# Designing a nanobody against an Actinomycetota response regulator domain

A histidine sat near the end of a helix on the target, just before the chain turned through a short loop into a strand, and the nanobody's CDR3 lay across it. The target was a response regulatory domain-containing protein from Actinomycetota, possibly a single domain of the full protein. All structures and binding effects here were computed, not measured, and may be mistaken.

Target sequence: MLPGHHFVTTDSADWPDLVIADISRVDPMDVADSYPEIPILGFGGHTDTAGLRRAHEAGFDQVLVKNALQERAAQVVDELIA

Starting nanobody: QVQLVESGGGLVQPGGSLRLSCAASGFTISTSNMGWYRQAPGKQRELVARFNVGGSITYADSVKGRFTISGDNAKNTVYLQMNSLKPEDTAVYYCNAKLIPPDITEPLKHYWGQGTQVTVSS

Predicted starting complex, target first:
């Protein structure tokens, strides 16, 4: 398992359907470049607005603050995978 | 409608050069991250070169010093100059655009071109 990465896989897939990345632990450009064909959900602290913007601009499909992730993870994951 | 059209691929001998073009329509390349990716048979698609909003450029280690990404805002076109080509560069090359919405709560949109084949062979 790579630090700051979480991979979501459906029961029938051999490859992840989604990457979830902690923006404080990864280089967003490197993550976006490593997974060009699957969606990326980034999360970070509510005080790191610049970090969230940088991750979004690097190619993360969506970014959330950590509190929103805890509350909304299943909804956001379903929307991104759909 | 957003469209990316690659051209310039072909068959070339080792050591040769090719220049790929990606003509964009439906958006302005200067407000987007533009990139070239490649996929060889049986392999995953990988970054070749990426031109980010703000002007920074990233190259894969395997192409540094041999490939150059550039853009022409007036023609809304991105280029990949490929020099000193090797058989390992054989792949379908894809243009990619990441359209970044001003509101970070909005999902980012990705677009891919159809691809252009590059074959480096004796």
């Amino acid at each position: 398992m790579l630090p700051g990465h979480h991979f979501v896989t459906t029961d029938s897939a051999d490859w992840p359907d989604l990457v979830i990345a902690d923006i404080s632990r990864v280089d967003p450009m490197d993550v976006a470049d490593s997974y060009p064909e699957i969606p990326i959900l980034g999360f970070g602290g509510h005080t790191d607005t610049a970090g969230l913007r940088r991750a979004h601009e690097a190619g993360f499909d969506q970014v959330l603050v950590k509190n929103a992730l805890q509350e909304r993870a299943a909804q956001v994951v379903d929307e991104l995978i759909a | 409608q957003v469209q990316l059209v690659e051209s310039g691929g072909g068959l070339v001998q080792p050591g040769g050069s090719l220049r790929l073009s990606c003509a964009a329509s439906g958006f302005t390349i200067s407000t987007s991250n533009m990139g070239w990716y490649r996929q060889a048979p049986g392999k995953q698609r990988e970054l070749v070169a990426r031109f980010n909003v703000g002007g920074s450029i990233t190259y894969a280690d395997s192409v540094k010093g041999r490939f150059t990404i550039s853009g022409d805002n007036a023609k809304n076109t991105v280029y990949l100059q490929m020099n000193s080509l090797k058989p390992e560069d054989t792949a379908v090359y894809y243009c990619n655009a990441k359209l970044i919405p001003p509101d970070i709560t909005e999902p980012l949109k990705h677009y891919w071109g159809q691809g252009t084949q590059v074959t480096v062979s004796s």

Residues are numbered sequentially along each chain, without an antibody numbering scheme. Each round mutated the working design, meaning the best one up to that point.

## 1. Aspartate 103 to glutamate

The binder's Asp103, in CDR3, only grazed that histidine, the target's His56. As glutamate, it was predicted to perform on par with the working design, and the mutation was dropped. The longer acid still just brushed His56, and new contacts from the binder's Ile104 to Leu52 and His56 brought no evident benefit.

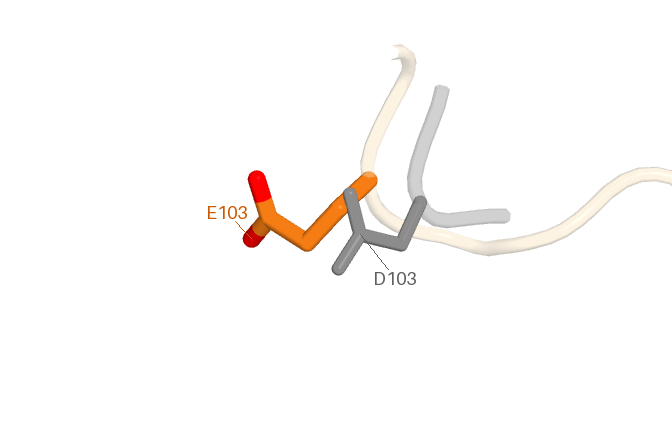
Aspartate 103 to glutamate, with the old side chain gray and the new one orange; target residues, blue in the close-ups, are too distant to appear here. These views use one predicted model apiece and draw its polar contacts as dashes; the text follows the consensus of the predictions, so the two can differ.

## 2. Proline 107 to isoleucine

Pro107 in CDR3 lightly touched the target's His56, Asp61 and Gln62. Modelling placed the isoleucine variant above the working design, and it was kept. Ile107 rested against Asp61 and Leu80, although the binder's Thr105 lost its backbone hydrogen bond to Gln62. A branched side chain may have fitted better, or removing proline may have freed the loop.

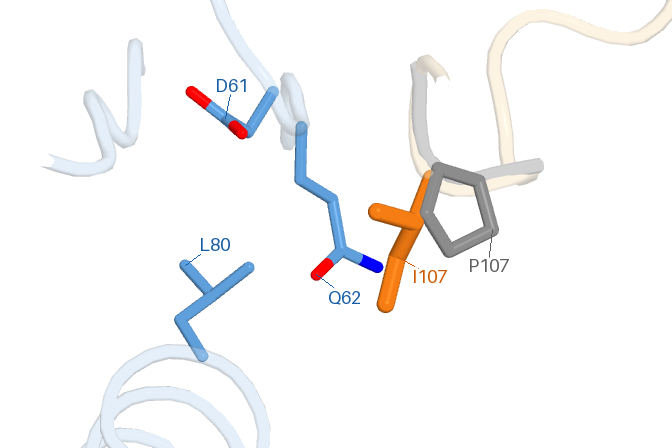
Proline 107 to isoleucine, beside the target's Asp61, Gln62 and Leu80.

## 3. Lysine 98 to serine

Lys98 in CDR3 lay against the target's loop residue Gly59. The serine variant was expected to show weaker binding and was set aside. The nanobody shifted to a different pose, with the Ser98 backbone hydrogen bonding to His56. Lysine's long chain had probably helped seat the binder over the loop.

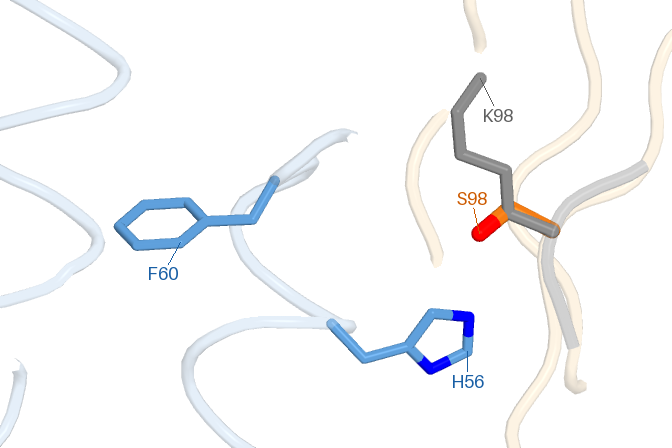
Lysine 98 to serine, with the old binder laid onto the new pose near the target's His56 and Phe60.

## 4. Arginine 50 to lysine and lysine 98 to tyrosine

Arg50 in CDR2 formed a salt bridge with the target's Asp33, while Lys98 covered Gly59. Together, the mutations seemed to diminish predicted affinity sharply, and both were dropped. The variant could not be placed reliably. Lysine lacks arginine's forked head and tyrosine might crowd the loop, but their effects could not be separated.

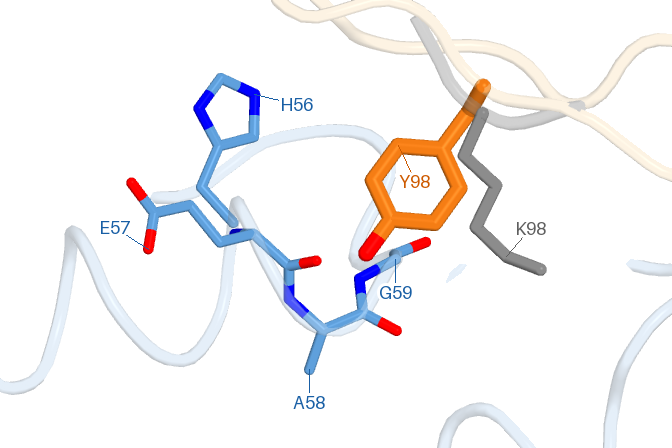
Lysine 98 to tyrosine, laid onto the earlier pose beside the target's His56, Glu57, Ala58 and Gly59.

## 5. Threonine 31 to serine

Thr31 in CDR1 had no lasting contact with the target. With serine there, the binder was predicted to bind about equally well, and threonine stayed. Ser31 also remained clear of the interface. The Thr105 backbone bond to the target's Gln62 returned, to no apparent advantage.

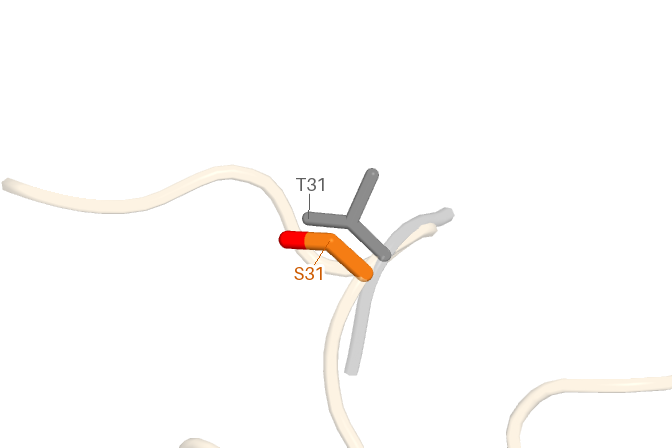
Threonine 31 to serine, with no target residue near enough to draw.

## 6. Isoleucine 100 to arginine

Ile100 in CDR3 leaned on Glu57 of the target's helix. Predicted binding with arginine was severely impaired, and the mutation was rejected. No dependable binding arrangement emerged. Although a nearby glutamate might seem to invite a positive charge, arginine may have been too long, or repelled by the target's Arg53.

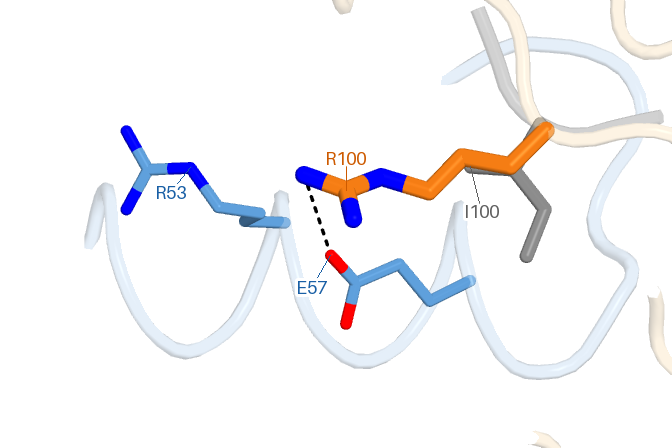
Isoleucine 100 to arginine, near the target's Arg53 and Glu57.

## 7. Isoleucine 107 to threonine

The binder's Ile107 touched the target's Asp61 and Leu80. The threonine variant performed about as well as the working design in the prediction, so isoleucine remained. Thr107 kept the Asp61 contact but lost Leu80. The gain in round 2 therefore probably owed more to a branched side chain, or to losing proline, than to reaching Leu80.

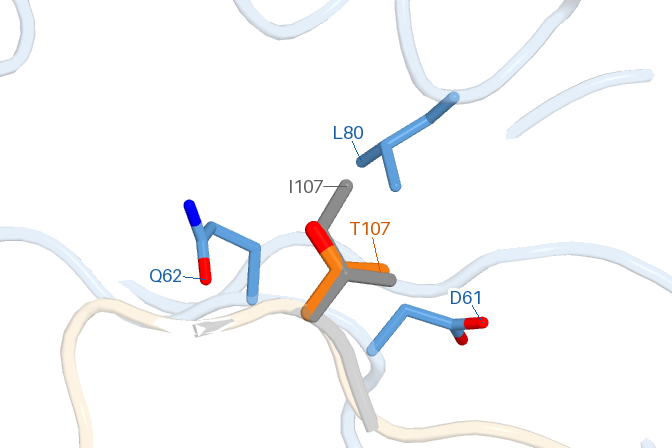
Isoleucine 107 to threonine, beside the target's Asp61, Gln62 and Leu80.

## 8. Isoleucine 104 to arginine

Ile104 in CDR3 nestled among the target's helix residues Leu52, Arg53 and His56 and strand residue Val63. Modelling put the arginine variant below the working design, and it was discarded. Arg104 kept only Leu52 and His56. The binder's Pro101 gained a backbone bond to His56, but those from Pro102 to Arg53 and Glu106 to His56 disappeared, as did Ile107's contact with Asp61. A positive charge probably suited this partly hydrophobic patch beside Arg53 poorly.

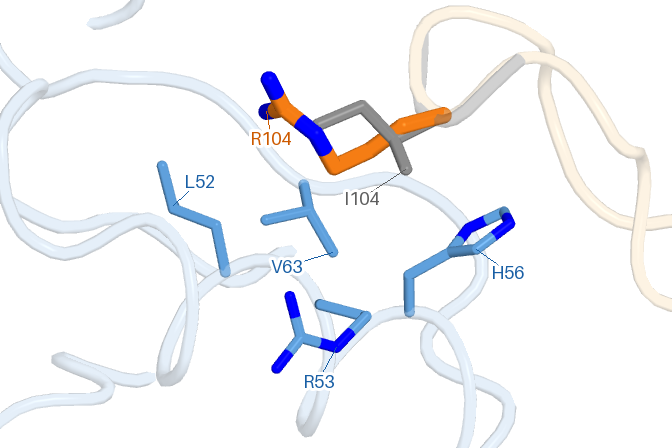
Isoleucine 104 to arginine, among the target's Leu52, Arg53, His56 and Val63.

## 9. Leucine 108 to arginine

Leu108 in CDR3 sat against the target's His56, Gly59 and Asp61, with a hydrogen bond between its backbone and that of Asp61. The arginine variant was expected to bind far more weakly and was dropped. Its position on the target was left uncertain. The niche between helix and loop was probably too tight for so long a charged side chain.

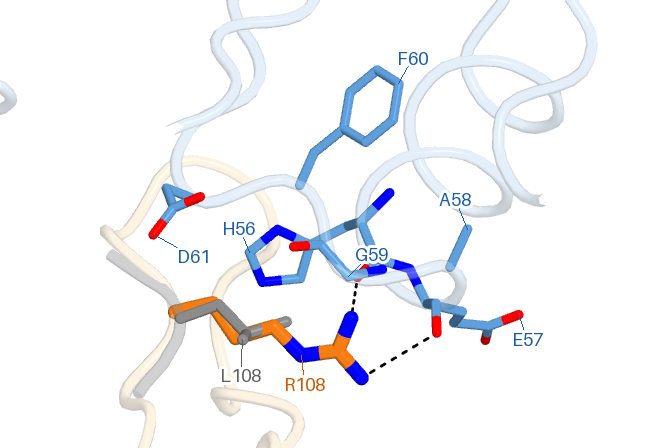
Leucine 108 to arginine, beside the target's stretch from His56 to Asp61.

## 10. Asparagine 33 to aspartate and proline 101 to serine

Asn33 in CDR1 hydrogen bonded to the backbone of the target's Glu57, and Pro101 in CDR3 rested on His56. The pair seemed to cut predicted affinity drastically, and neither was kept. No convincing complex was found. Aspartate cannot donate a hydrogen bond as asparagine does and would face an acidic residue, while serine could loosen CDR3; either might have been responsible.

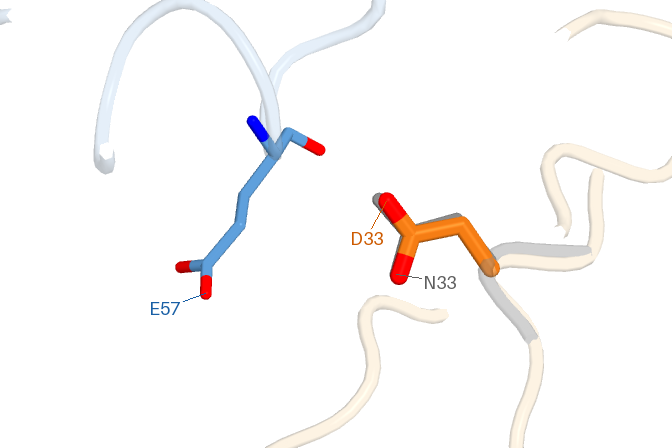
Asparagine 33 to aspartate, laid onto the earlier pose next to the target's Glu57.

## 11. Isoleucine 104 to histidine and leucine 108 to histidine

The binder's Ile104 covered the patch between the target's Leu52 and Val63, and Leu108 filled the niche beside His56. With both histidines, the binder was predicted to bind worse, and the working design stood. His108 added hydrogen bonds to His56 and the Phe60 backbone, but His104 touched only His56. The Pro102, Glu106 and Ile107 contacts lost in round 8 vanished again. Uncovering the hydrophobic patch may have outweighed any gain at 108.

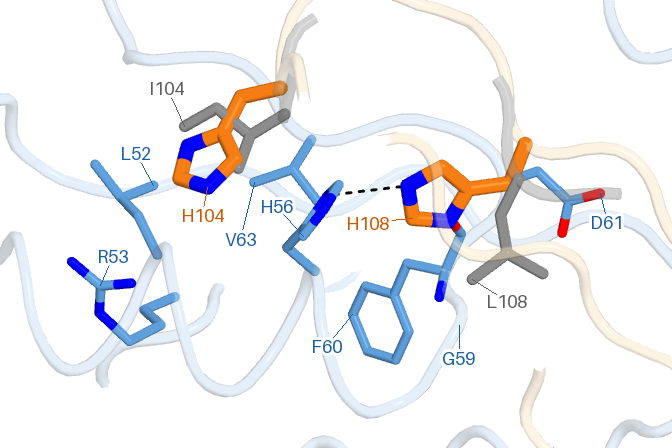
Isoleucine 104 to histidine and leucine 108 to histidine, with target residues including Leu52, His56, Phe60, Asp61 and Val63.

## 12. Isoleucine 107 to arginine and leucine 108 to arginine

These CDR3 neighbors both touched the target's Asp61, with Ile107 also reaching Leu80 and Leu108 meeting His56 and Gly59. Computed binding was heavily impaired, and both mutations were dropped. The complex could not be modelled with confidence. Arginine 108 alone had done the same, so little could be learned about arginine 107.

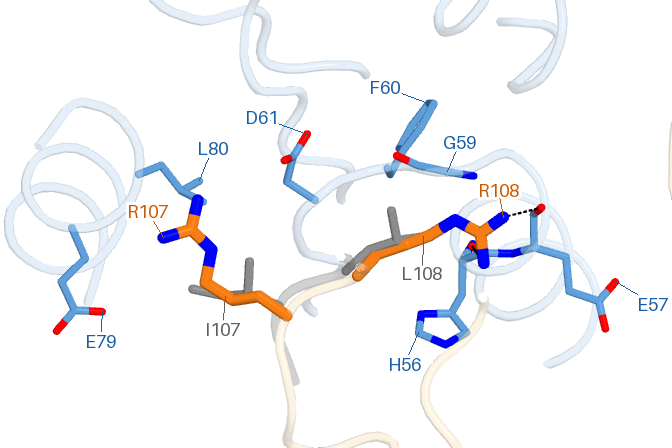
Isoleucine 107 to arginine and leucine 108 to arginine, near target residues including His56, Asp61, Glu79 and Leu80.

## 13. Asparagine 33 to histidine and isoleucine 100 to valine

The binder's Asn33 bonded to the backbone of the target's Glu57, and Ile100 leaned on the same residue. The double variant performed worse than the working design in the prediction and was not kept. His33 preserved the hydrogen bond, and both new side chains touched Glu57. Only the binder's Pro102 lost a bond, to Arg53, so the contacts did not clearly explain the decline.

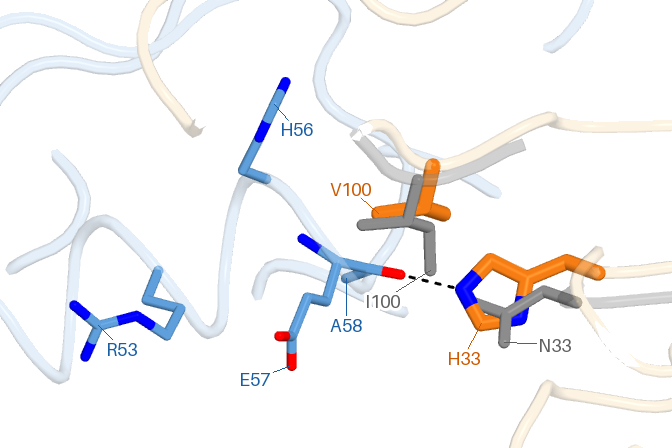
Asparagine 33 to histidine and isoleucine 100 to valine, near the target's Arg53, His56, Glu57 and Ala58.

## 14. Asparagine 52 to arginine and isoleucine 104 to tryptophan

Asn52 in CDR2 by now only skimmed the target's Met29, while Ile104 occupied the patch between Leu52 and Val63. Modelling placed this variant above the working design, and both mutations were carried forward. Arg52 lay along Met29, bonded to the Met29 and Ala58 backbones and formed a salt bridge with Asp33. Trp104 kept all of isoleucine's partners and reached Thr49, suggesting that a broad, mostly nonpolar ring suited the patch. Elsewhere, the binder's Tyr37 and Lys98 gained bonds to the Asp33 and Gly59 backbones, Ile107 traded Asp61 for Gln62, and Pro102 and Leu108 let go of Arg53 and His56. Neither mutation could be credited alone.

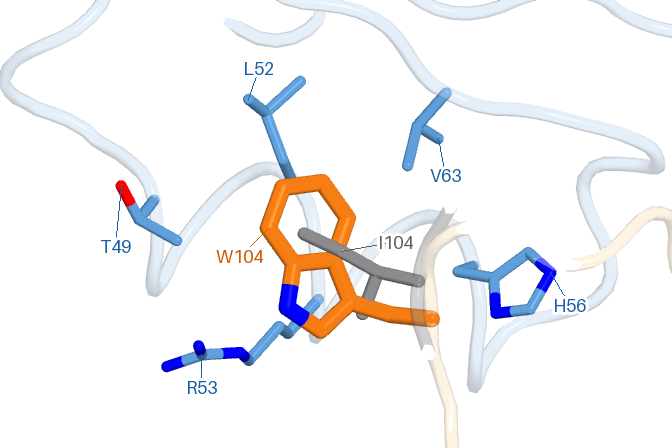
Isoleucine 104 to tryptophan, among the target's Thr49, Leu52, Arg53, His56 and Val63.

## 15. Arginine 50 to lysine and arginine 52 to lysine

Both CDR2 arginines formed salt bridges with the target's Asp33, and Arg52 also engaged Met29 and Ala58. The lysine variant was expected to show weaker binding and was set aside. The pose changed: Lys50 paired with Asp61 and bonded to the Gly59 backbone, while Lys52 lay against Ala58 and Gly59. Since both left Asp33, positive charge alone was apparently not enough to hold that anchor.

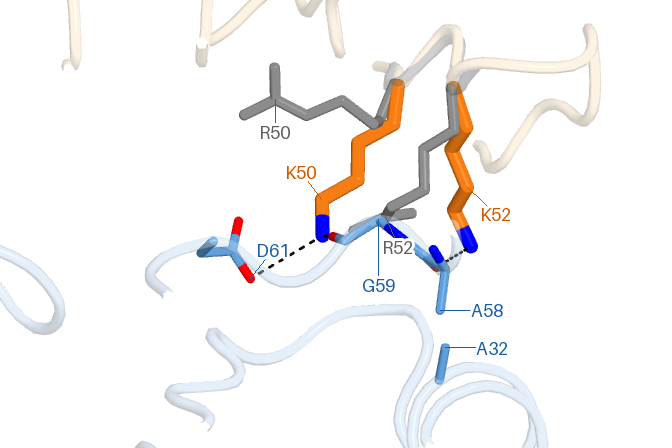
Arginine 50 to lysine and arginine 52 to lysine, with the old binder laid onto the new pose near the target's Ala32, Ala58, Gly59 and Asp61.

## 16. Aspartate 103 to glutamate

The binder's Asp103, now next to Trp104, still only grazed the target's His56. Glutamate seemed to leave predicted affinity intact, and aspartate stayed. Glu103 made the same faint contact, while Trp104 eased off His56. As in round 1, the length of this peripheral acid appeared unimportant.

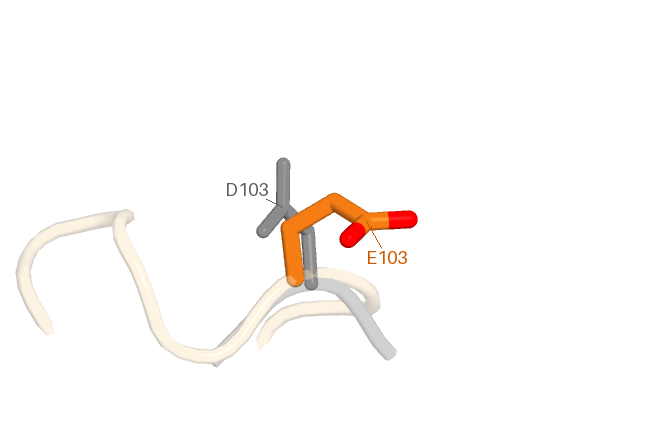
Aspartate 103 to glutamate, again with no target residue close enough to draw.

## 17. Asparagine 33 to leucine and arginine 52 to aspartate

The binder's Asn33 bonded to the target's Glu57 and Ala58 backbones, while Arg52 engaged Met29, Asp33 and Ala58. With both mutations, the binder was predicted to bind worse, and they were rejected. Leu33 merely brushed Glu57, and Asp52 scarcely reached Met29. The binder's Tyr37, Leu47 and Lys98 also lost interactions, though Arg50, Val53 and Leu108 gained some. Leucine's side chain cannot hydrogen bond, and the new acid may have been repelled by the target's Asp33.

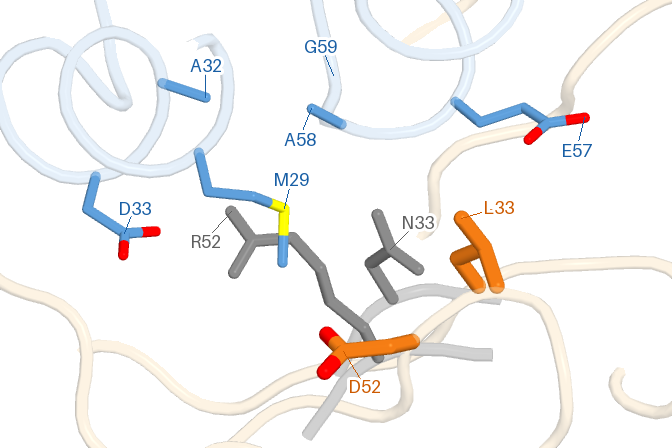
Asparagine 33 to leucine and arginine 52 to aspartate, near target residues including Met29, Asp33, Glu57 and Ala58.

## 18. Arginine 52 to threonine and leucine 108 to asparagine

The binder's Arg52 engaged the target's Met29, Asp33 and Ala58, and Leu108 lay along Gly59, Phe60 and Asp61. Predicted binding was improved, and both mutations were kept. Thr52 retained only the Met29 contact. Asn108 preserved the backbone pairing with Asp61 and added hydrogen bonds to His56 and the His56 and Phe60 backbones. The binder's Pro101 and His110 gained backbone-mediated bonds to His56 and Gly59, while Lys98 lost its bond to Gly59 and the side chains of Ile100 and Pro101 left Glu57 and His56. A compact amide plausibly suited the niche's exposed backbone, though it was never tested alone.

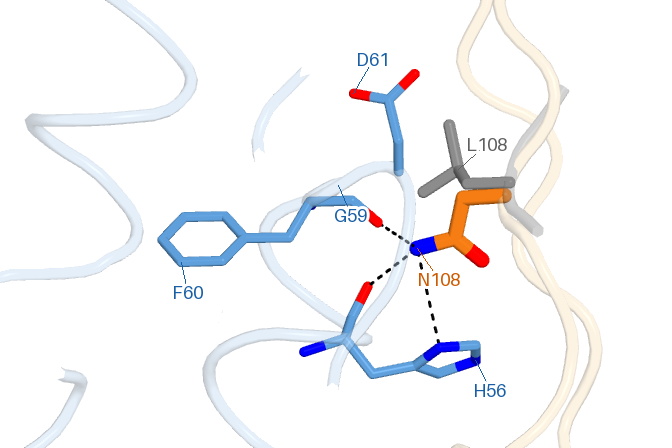
Leucine 108 to asparagine, beside the target's His56, Gly59, Phe60 and Asp61.

## The resulting design

Round 18 gave the best design, with a confidently modelled interface and predicted binding far better than at the start. It carried Thr52, Trp104, Ile107 and Asn108.

Final nanobody: QVQLVESGGGLVQPGGSLRLSCAASGFTISTSNMGWYRQAPGKQRELVARFTVGGSITYADSVKGRFTISGDNAKNTVYLQMNSLKPEDTAVYYCNAKLIPPDWTEINKHYWGQGTQVTVSS

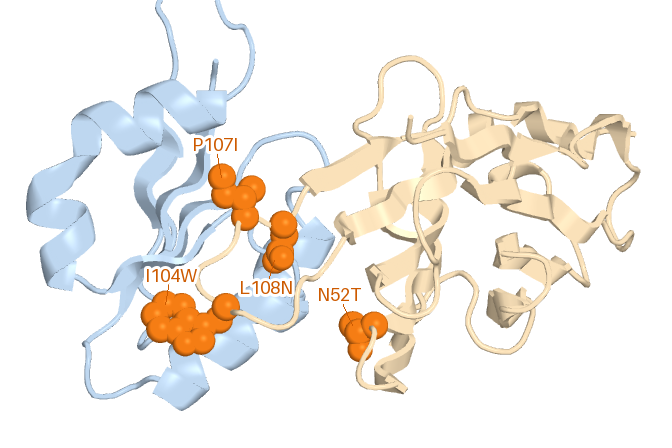
The final complex, with the target pale blue, the binder pale orange and the side chains that differ from the start as orange spheres.

## What this target wants

The predictions favored a CDR3 wrapped around the target's His56. Binder position 104 did best with a large, mostly nonpolar side chain over Leu52, Arg53 and Val63. Position 108 did best with a compact hydrogen bonder facing His56 and Phe60, its backbone paired with Asp61. Both preferences came from paired mutations. Position 107 favored isoleucine or threonine over proline.

Around that core, the favored designs kept the binder's Lys98 over Gly59, Asn33 bonded to the Glu57 and Ala58 backbones, and Arg50 paired with Asp33. Threonine against Met29 sufficed at 52. The framework's Tyr37 and Trp112 held the target's Pro36, Gln44 met Trp15, Arg45 paired with Glu37, and Leu47 touched Asp33, though none of these was varied. Positions 31 and 103 tolerated conservative changes.

The predictions disfavored arginine at 100, 104 or 108, despite the acidic residues on this face, and serine at 98. Less certainly, since these were only tried in pairs, they argued against histidine at 104, lysine at 50, aspartate at 52 and replacing Asn33 or Pro101.